Side-chain swaps in a nanobody against an alpha-glucosidase C-terminal domain-containing protein

A site made of strands and loops, with hydrophobic and charged side chains close together, poses a problem: a binder must bury the greasy surface without cutting charges off from both water and a partner. Here the target is an alpha-glucosidase C-terminal domain-containing protein from Membranihabitans marinus, and the binder is a nanobody. All structures and effects come from computation, and none has been confirmed by experiment.

Target sequence: MQSGSVEVLHVNPDKNLFFFRRFAEEDPGEILVLLNFSNSEQAFEFELARAGRYHAVLTDEDWDLEEGSYSSTIPGSTARVLKRIGE

Starting nanobody: EVQLQESGGGLVQAGGSLRLSCAASGSTISNADLGWYRQAPGKQREVVAVIIDYDFIRYVDSVKGRFTISRDNAKNTVYLQMNSLKPEDTAVYYCNVDPNGNGYDEEWGKGTLVTVSS

Numbering is sequential along each chain and follows no antibody scheme. Every swap is in the nanobody, and each variant is compared with the template, the best design so far.

1. Isoleucine 52 to arginine replaces a CDR2 side chain resting against target Phe20. The predicted effect is negative, and the template stays. No reliable pose emerges, but a long cation probably suits neither that ring nor the nearby positive charge of target Arg22.

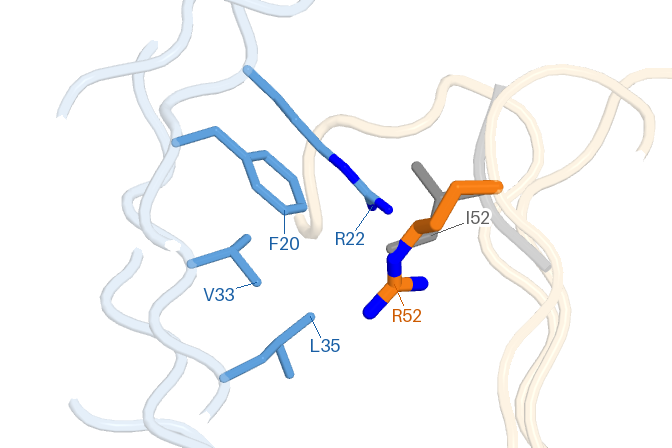
Isoleucine 52 to arginine, overlaid on the template's pose near target Phe20, Arg22, Val33 and Leu35, with the old side chain gray, the new one orange and the target blue. These views use one predicted model apiece and draw its polar contacts as dashes; only those that persist from model to model count as bonds in the text.

2. Phenylalanine 56 to methionine removes a CDR2 ring that lies against target Phe18. The variant is predicted to bind more weakly and is dropped. Its placement is uncertain, though a flexible chain may be a poor substitute for a flat ring on this aromatic surface.

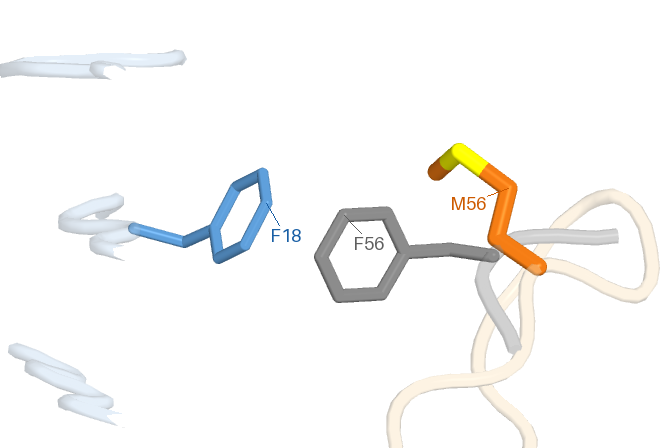
Phenylalanine 56 to methionine, overlaid on the template's pose beside target Phe18.

3. Two CDR3 swaps come together: asparagine 102 to methionine and glutamate 106 to phenylalanine. Asn102 only grazes target Gly4, Arg22, Ala24 and Ile31, while Glu106 forms a salt bridge with target Lys83. Predicted affinity increases greatly, and this variant becomes the template. Met102 settles against target Arg22, Phe23 and Gly29, and Phe106 covers target Val57 and Leu58. The nanobody's framework also gains contact with target Leu58 and Ala79. Burying nonpolar surface apparently outweighs the lost salt bridge, although neither swap can be credited alone.

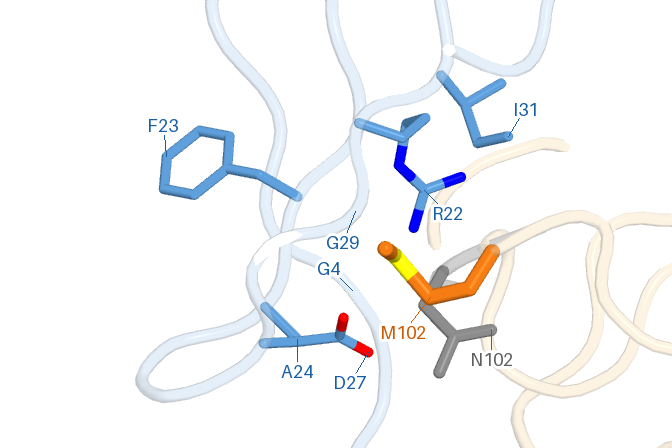
Asparagine 102 to methionine among target Gly4, Arg22, Phe23, Ala24, Gly29 and Ile31.

4. Phenylalanine 106 to leucine shrinks the side chain covering target Val57 and Leu58. Predicted affinity is essentially unchanged, so Phe106 stays. Leucine merely brushes target Val57, which suggests that the full ring is not essential here.

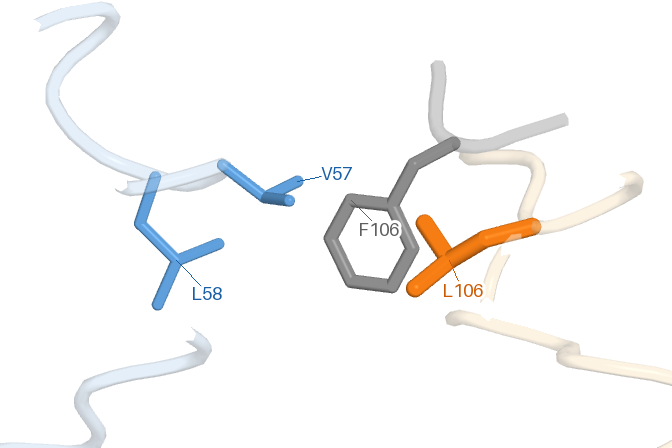
Phenylalanine 106 to leucine beside target Val57 and Leu58.

5. This variant combines aspartate 33 to arginine, asparagine 100 to serine, glycine 103 to alanine and tyrosine 104 to phenylalanine. Asp33, in CDR1, pairs with target Arg22, and Asn100 makes a backbone hydrogen bond with target Gly4. Gly103 skims target Ile31 and Lys83, and Tyr104 leans on that lysine. The combination is computed to be strongly unfavorable and is discarded. No dependable pose results. Placing an arginine opposite target Arg22 is a plausible cause, but it is not tested separately.

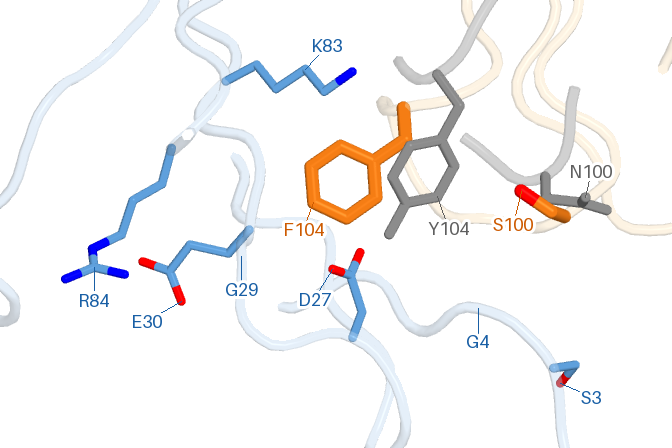
Tyrosine 104 to phenylalanine and asparagine 100 to serine, with target Ser3, Gly4, Asp27 and Lys83.

6. The swaps are aspartate 33 to glycine, glycine 101 to lysine, glycine 103 to aspartate and tyrosine 104 to phenylalanine. Asp33 holds target Arg22, both glycines lightly touch the area around target Ile31, and Tyr104 meets target Lys83. The variant underperforms in silico and is set aside. In a shifted pose, Phe104 reaches target Phe20, Val33 and Val81, and nanobody Asp105 pairs with target Lys83. These gains seem not to repay the loss of the Arg22 salt bridge and of framework contacts with target Leu58 and Ala79.

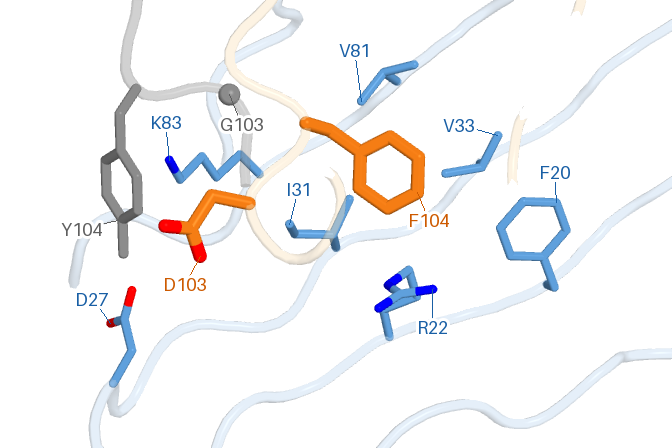
Tyrosine 104 to phenylalanine and glycine 103 to aspartate, with the old binder overlaid on the new pose near target Phe20, Val33, Val81 and Lys83.

7. Asparagine 31 to arginine and glycine 101 to leucine alter marginal contacts, the first with target Met1 and Ser3, the second with target Arg22 and Ile31. The predicted effect is neutral, and the template stands. Arg31 now lies along target Met1 and Leu101 along target Arg22. Meanwhile nanobody Tyr37 leaves target Ala79 and Tyr104 leaves target Lys83, so gains and losses may cancel.

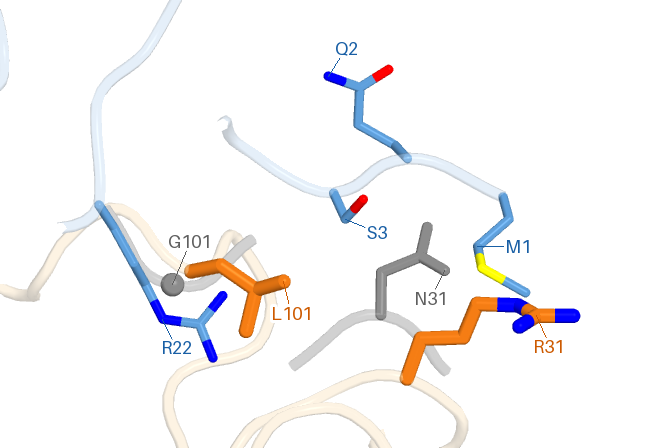
Glycine 101 to leucine and asparagine 31 to arginine, with target Met1, Gln2, Ser3 and Arg22.

8. Aspartate 33 to lysine is joined by valine 50 to isoleucine, aspartate 53 to lysine and tyrosine 104 to serine. The old residues contact target Arg22, Phe37, Val6 and Lys83, respectively. Predicted affinity decreases sharply, and nothing is kept. The model cannot place this variant with confidence. As in variant 5, a cation replaces the partner of target Arg22, so repulsion is a suspect, though the other swaps may contribute.

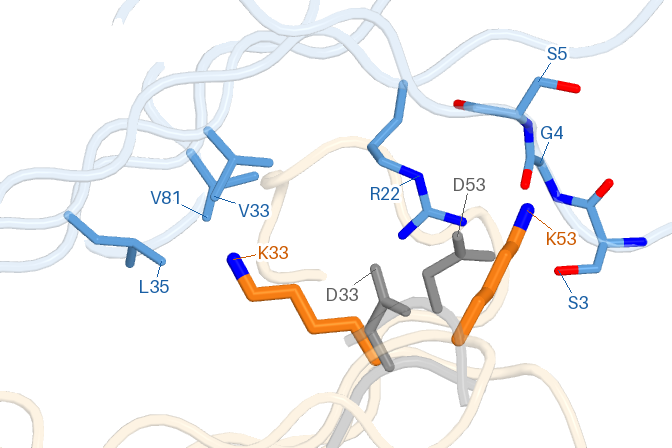
Aspartate 53 to lysine and aspartate 33 to lysine, overlaid on the template's pose near target Ser3, Gly4, Ser5 and Arg22.

9. This variant carries phenylalanine 56 to tyrosine, asparagine 100 to aspartate, methionine 102 to asparagine and phenylalanine 106 to threonine. On the target, Phe56 touches Phe18 and Phe20, Asn100 bonds to Gly4, Met102 lies against Arg22, Phe23 and Gly29, and Phe106 covers Val57 and Leu58. The predicted effect is negative, leaving the template in place. Tyr56 keeps only target Phe18, Asp100 loses the backbone bond, Asn102 just grazes target Ile31, and Thr106 has no lasting contact. Much of the nonpolar burial from variant 3 is undone, which likely matters.

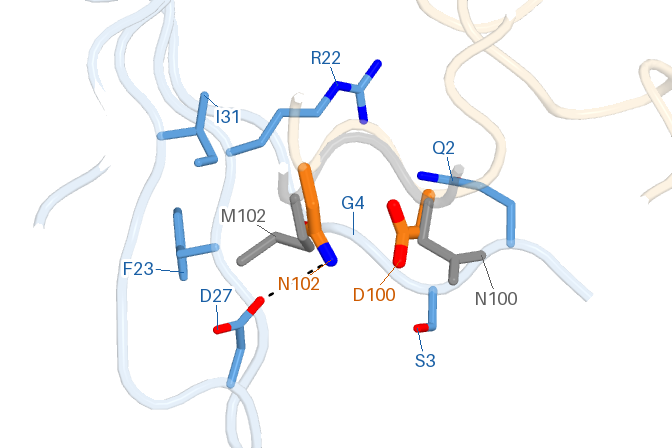
Methionine 102 to asparagine and asparagine 100 to aspartate, with target Gly4, Arg22, Phe23 and Ile31.

10. Arginine 58 to glycine deletes a CDR2 side chain lying against target Phe18 and Phe37. The variant is predicted to bind more tightly and becomes the template. Gly58 hardly reaches target Phe37, but nanobody Phe56 now contacts that ring, and Tyr104 gains target Asp27. Removing a bulky charge may let the neighboring ring fit the aromatic patch better.

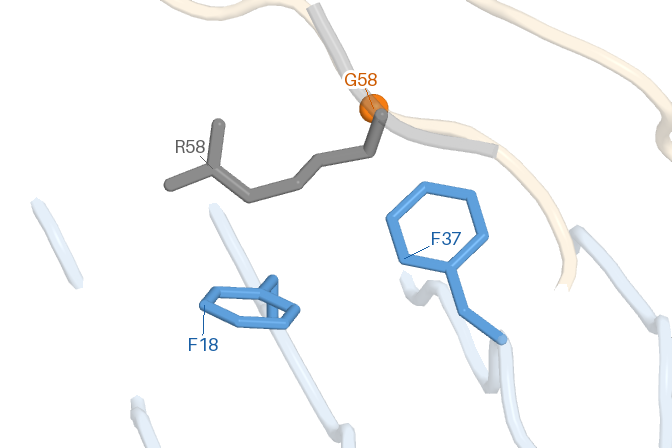
Arginine 58 to glycine beside target Phe18 and Phe37.

11. Asparagine 31 to glycine and tyrosine 59 to phenylalanine change residues that rest on target Ser3 and skim target Phe37, respectively. The variant performs about equally in silico and is not adopted. Gly31 retains a faint touch on target Ser3, and Phe59 behaves like the tyrosine. Neither the amide nor the hydroxyl seems to contribute much in this template.

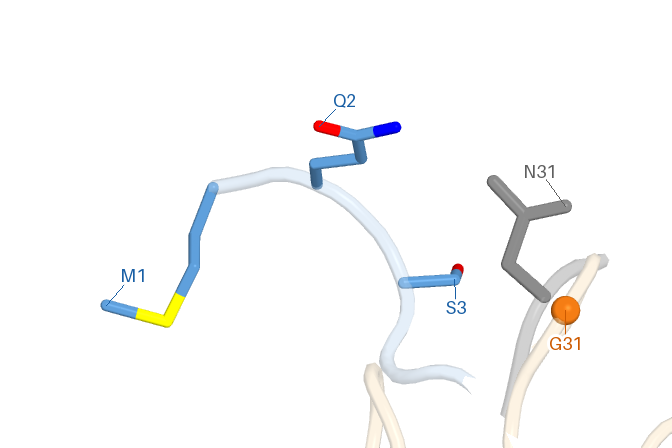
Asparagine 31 to glycine near target Met1, Gln2 and Ser3.

12. Threonine 28 to serine accompanies glycine 58 to arginine, methionine 102 to aspartate and phenylalanine 106 to glutamate. Thr28 has no stable contact, and Gly58 is just within reach of target Phe37. Met102 sits against target Gly4, Arg22, Phe23 and Asp27, and Phe106 against target Val57. The predicted effect is strongly negative, so the template holds. No trustworthy pose is found. Reversing the favorable swap at 58 probably hurts, as may exchanging nonpolar CDR3 side chains for acids, one of them near target Asp27.

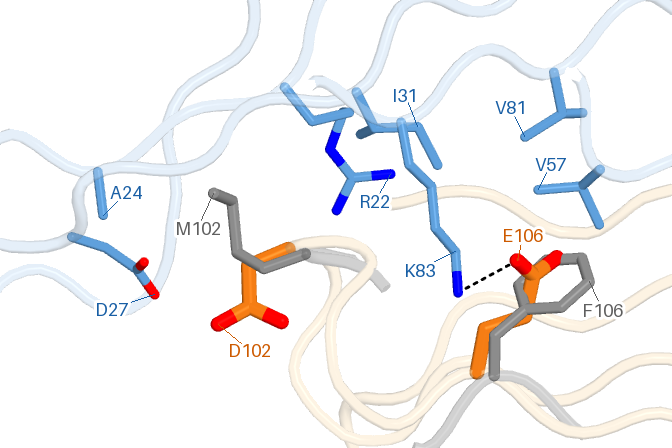
Methionine 102 to aspartate and phenylalanine 106 to glutamate, with target Arg22, Asp27, Val57 and Lys83.

13. Isoleucine 52 to histidine is paired with glycine 58 to threonine. Ile52 lightly touches target Phe20, Arg22 and Val33, and Gly58 grazes target Phe37. The variant is predicted to bind far more weakly and is dropped. Its pose is unresolved. A polar ring at 52 may suit the mostly nonpolar surroundings poorly, or a branched residue at 58 may crowd the patch.

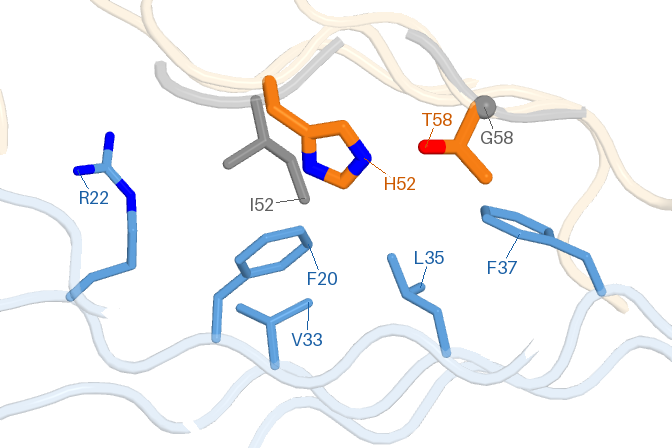
Isoleucine 52 to histidine and glycine 58 to threonine, overlaid on the template's pose near target Phe20, Arg22, Val33 and Phe37.

14. The swaps are valine 50 to proline, isoleucine 52 to tyrosine, glycine 101 to valine and glycine 103 to asparagine. Val50 rests on target Phe37, Ile52 brushes target Phe20, Arg22 and Val33, and both glycines skim the region of target Ile31. The variant underperforms badly in silico and is discarded. Pro50 and Tyr52 both reach target Leu35, but the new CDR3 residues make no steady contact, and the framework loses touches on target Phe37 and Ala79. Proline may distort its strand, or tyrosine may be too bulky for this spot.

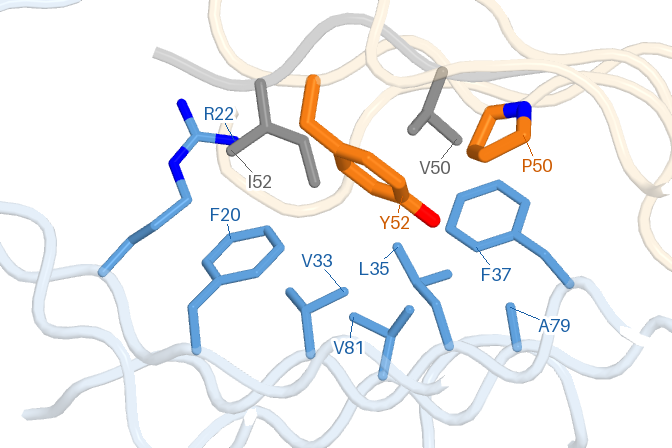
Isoleucine 52 to tyrosine and valine 50 to proline, with target Phe20, Val33, Leu35 and Phe37.

15. This variant brings isoleucine 29 to phenylalanine, valine 50 to threonine, aspartate 53 to serine and aspartate 55 to arginine. Val50 touches target Phe37 and Asp53 target Val6, while Ile29 and Asp55 have no lasting contact. The combination is computed to be favorable and becomes the template. Thr50 and Ser53 preserve the old contacts, Arg55 reaches target Val6, and Phe29 stays off the interface. Nanobody Phe56 trades target Phe18 and Phe37 for Val6 and Val8, and Asn31 gains a backbone hydrogen bond to target Arg22. Removing acids may help CDR2 approach these valines, but no swap is isolated.

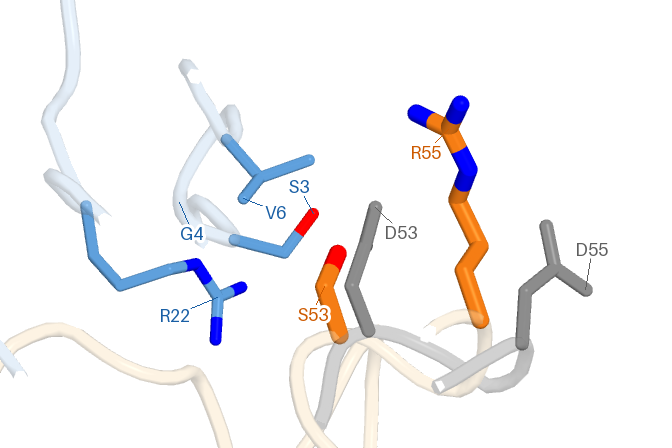
Aspartate 53 to serine and aspartate 55 to arginine, with target Ser3, Gly4, Val6 and Arg22.

16. Serine 30 to tyrosine comes with threonine 50 to leucine, isoleucine 52 to glutamine and serine 53 to tyrosine. Ser30 hydrogen-bonds to target Ser3, Thr50 meets target Phe37, Ile52 target Phe20 and Leu35, and Ser53 target Val6. Predicted affinity decreases steeply, and the template is retained. Leu50 adds target Leu35, Gln52 hydrogen-bonds to target Arg22, and Tyr53 leans on that arginine. However, Tyr30 makes no stable contact, Asn31 loses its bond to target Arg22, and Arg55 leaves target Val6. The larger residues may displace a better-fitting arrangement.

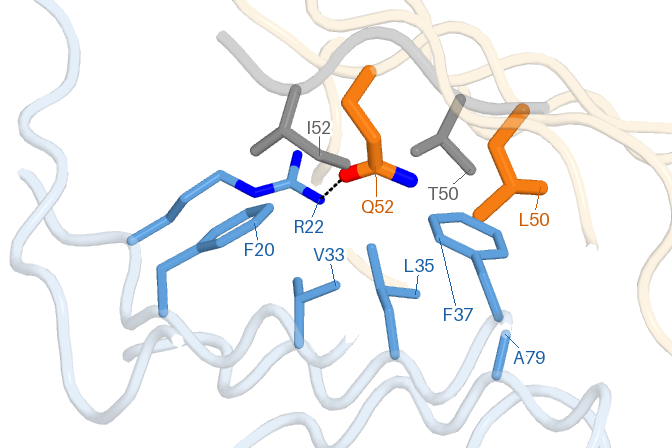
Isoleucine 52 to glutamine and threonine 50 to leucine, with target Phe20, Arg22, Leu35 and Phe37.

The best design overall is variant 15, which also carries the swaps of variants 3 and 10. It is predicted to bind far more tightly than the starting nanobody, and its interface is modelled with confidence.

Final sequence: EVQLQESGGGLVQAGGSLRLSCAASGSTFSNADLGWYRQAPGKQREVVATIISYRFIGYVDSVKGRFTISRDNAKNTVYLQMNSLKPEDTAVYYCNVDPNGMGYDFEWGKGTLVTVSS

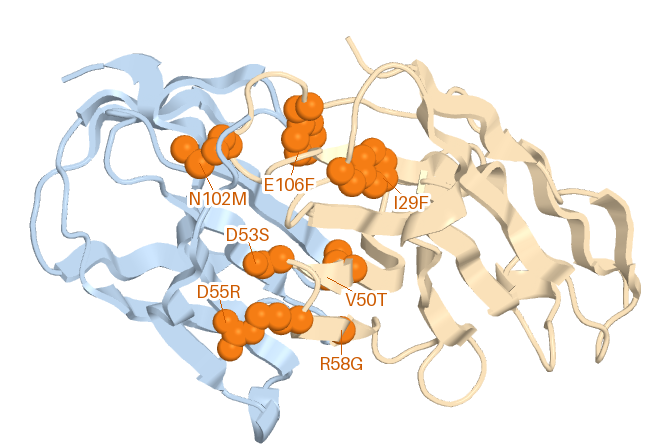
The whole final complex, with the target pale blue, the binder pale orange and side chains that differ from the start as orange spheres.

For this target, the predictions favor nonpolar cover held in place by a few polar links. In CDR3, that means methionine at 102, against target Phe23 and Ala24, and a hydrophobic residue at 106, near target Val57 and Leu58, where leucine does about as well as phenylalanine. In CDR2, they favor isoleucine at 52 against target Phe20 and Leu35, phenylalanine at 56, glycine at 58, and compact residues at 50 and 53. The framework's Tyr37, Val47, Val60 and Trp108 extend the cover over target Phe37, Leu58 and Ala79.

The favored polar links are the salt bridge from Asp33 to target Arg22 and the backbone bonds from Val47, Asp61 and Asn100 to target Ser77, Phe37 and Gly4, while Tyr104 lies between target Asp27 and Lys83. The predictions disfavor arginine at 52 or 58 and methionine at 56. On the weaker evidence of combined swaps, they also argue against a cation at 33, polar or bulky replacements at 52, and polar residues at 102 and 106.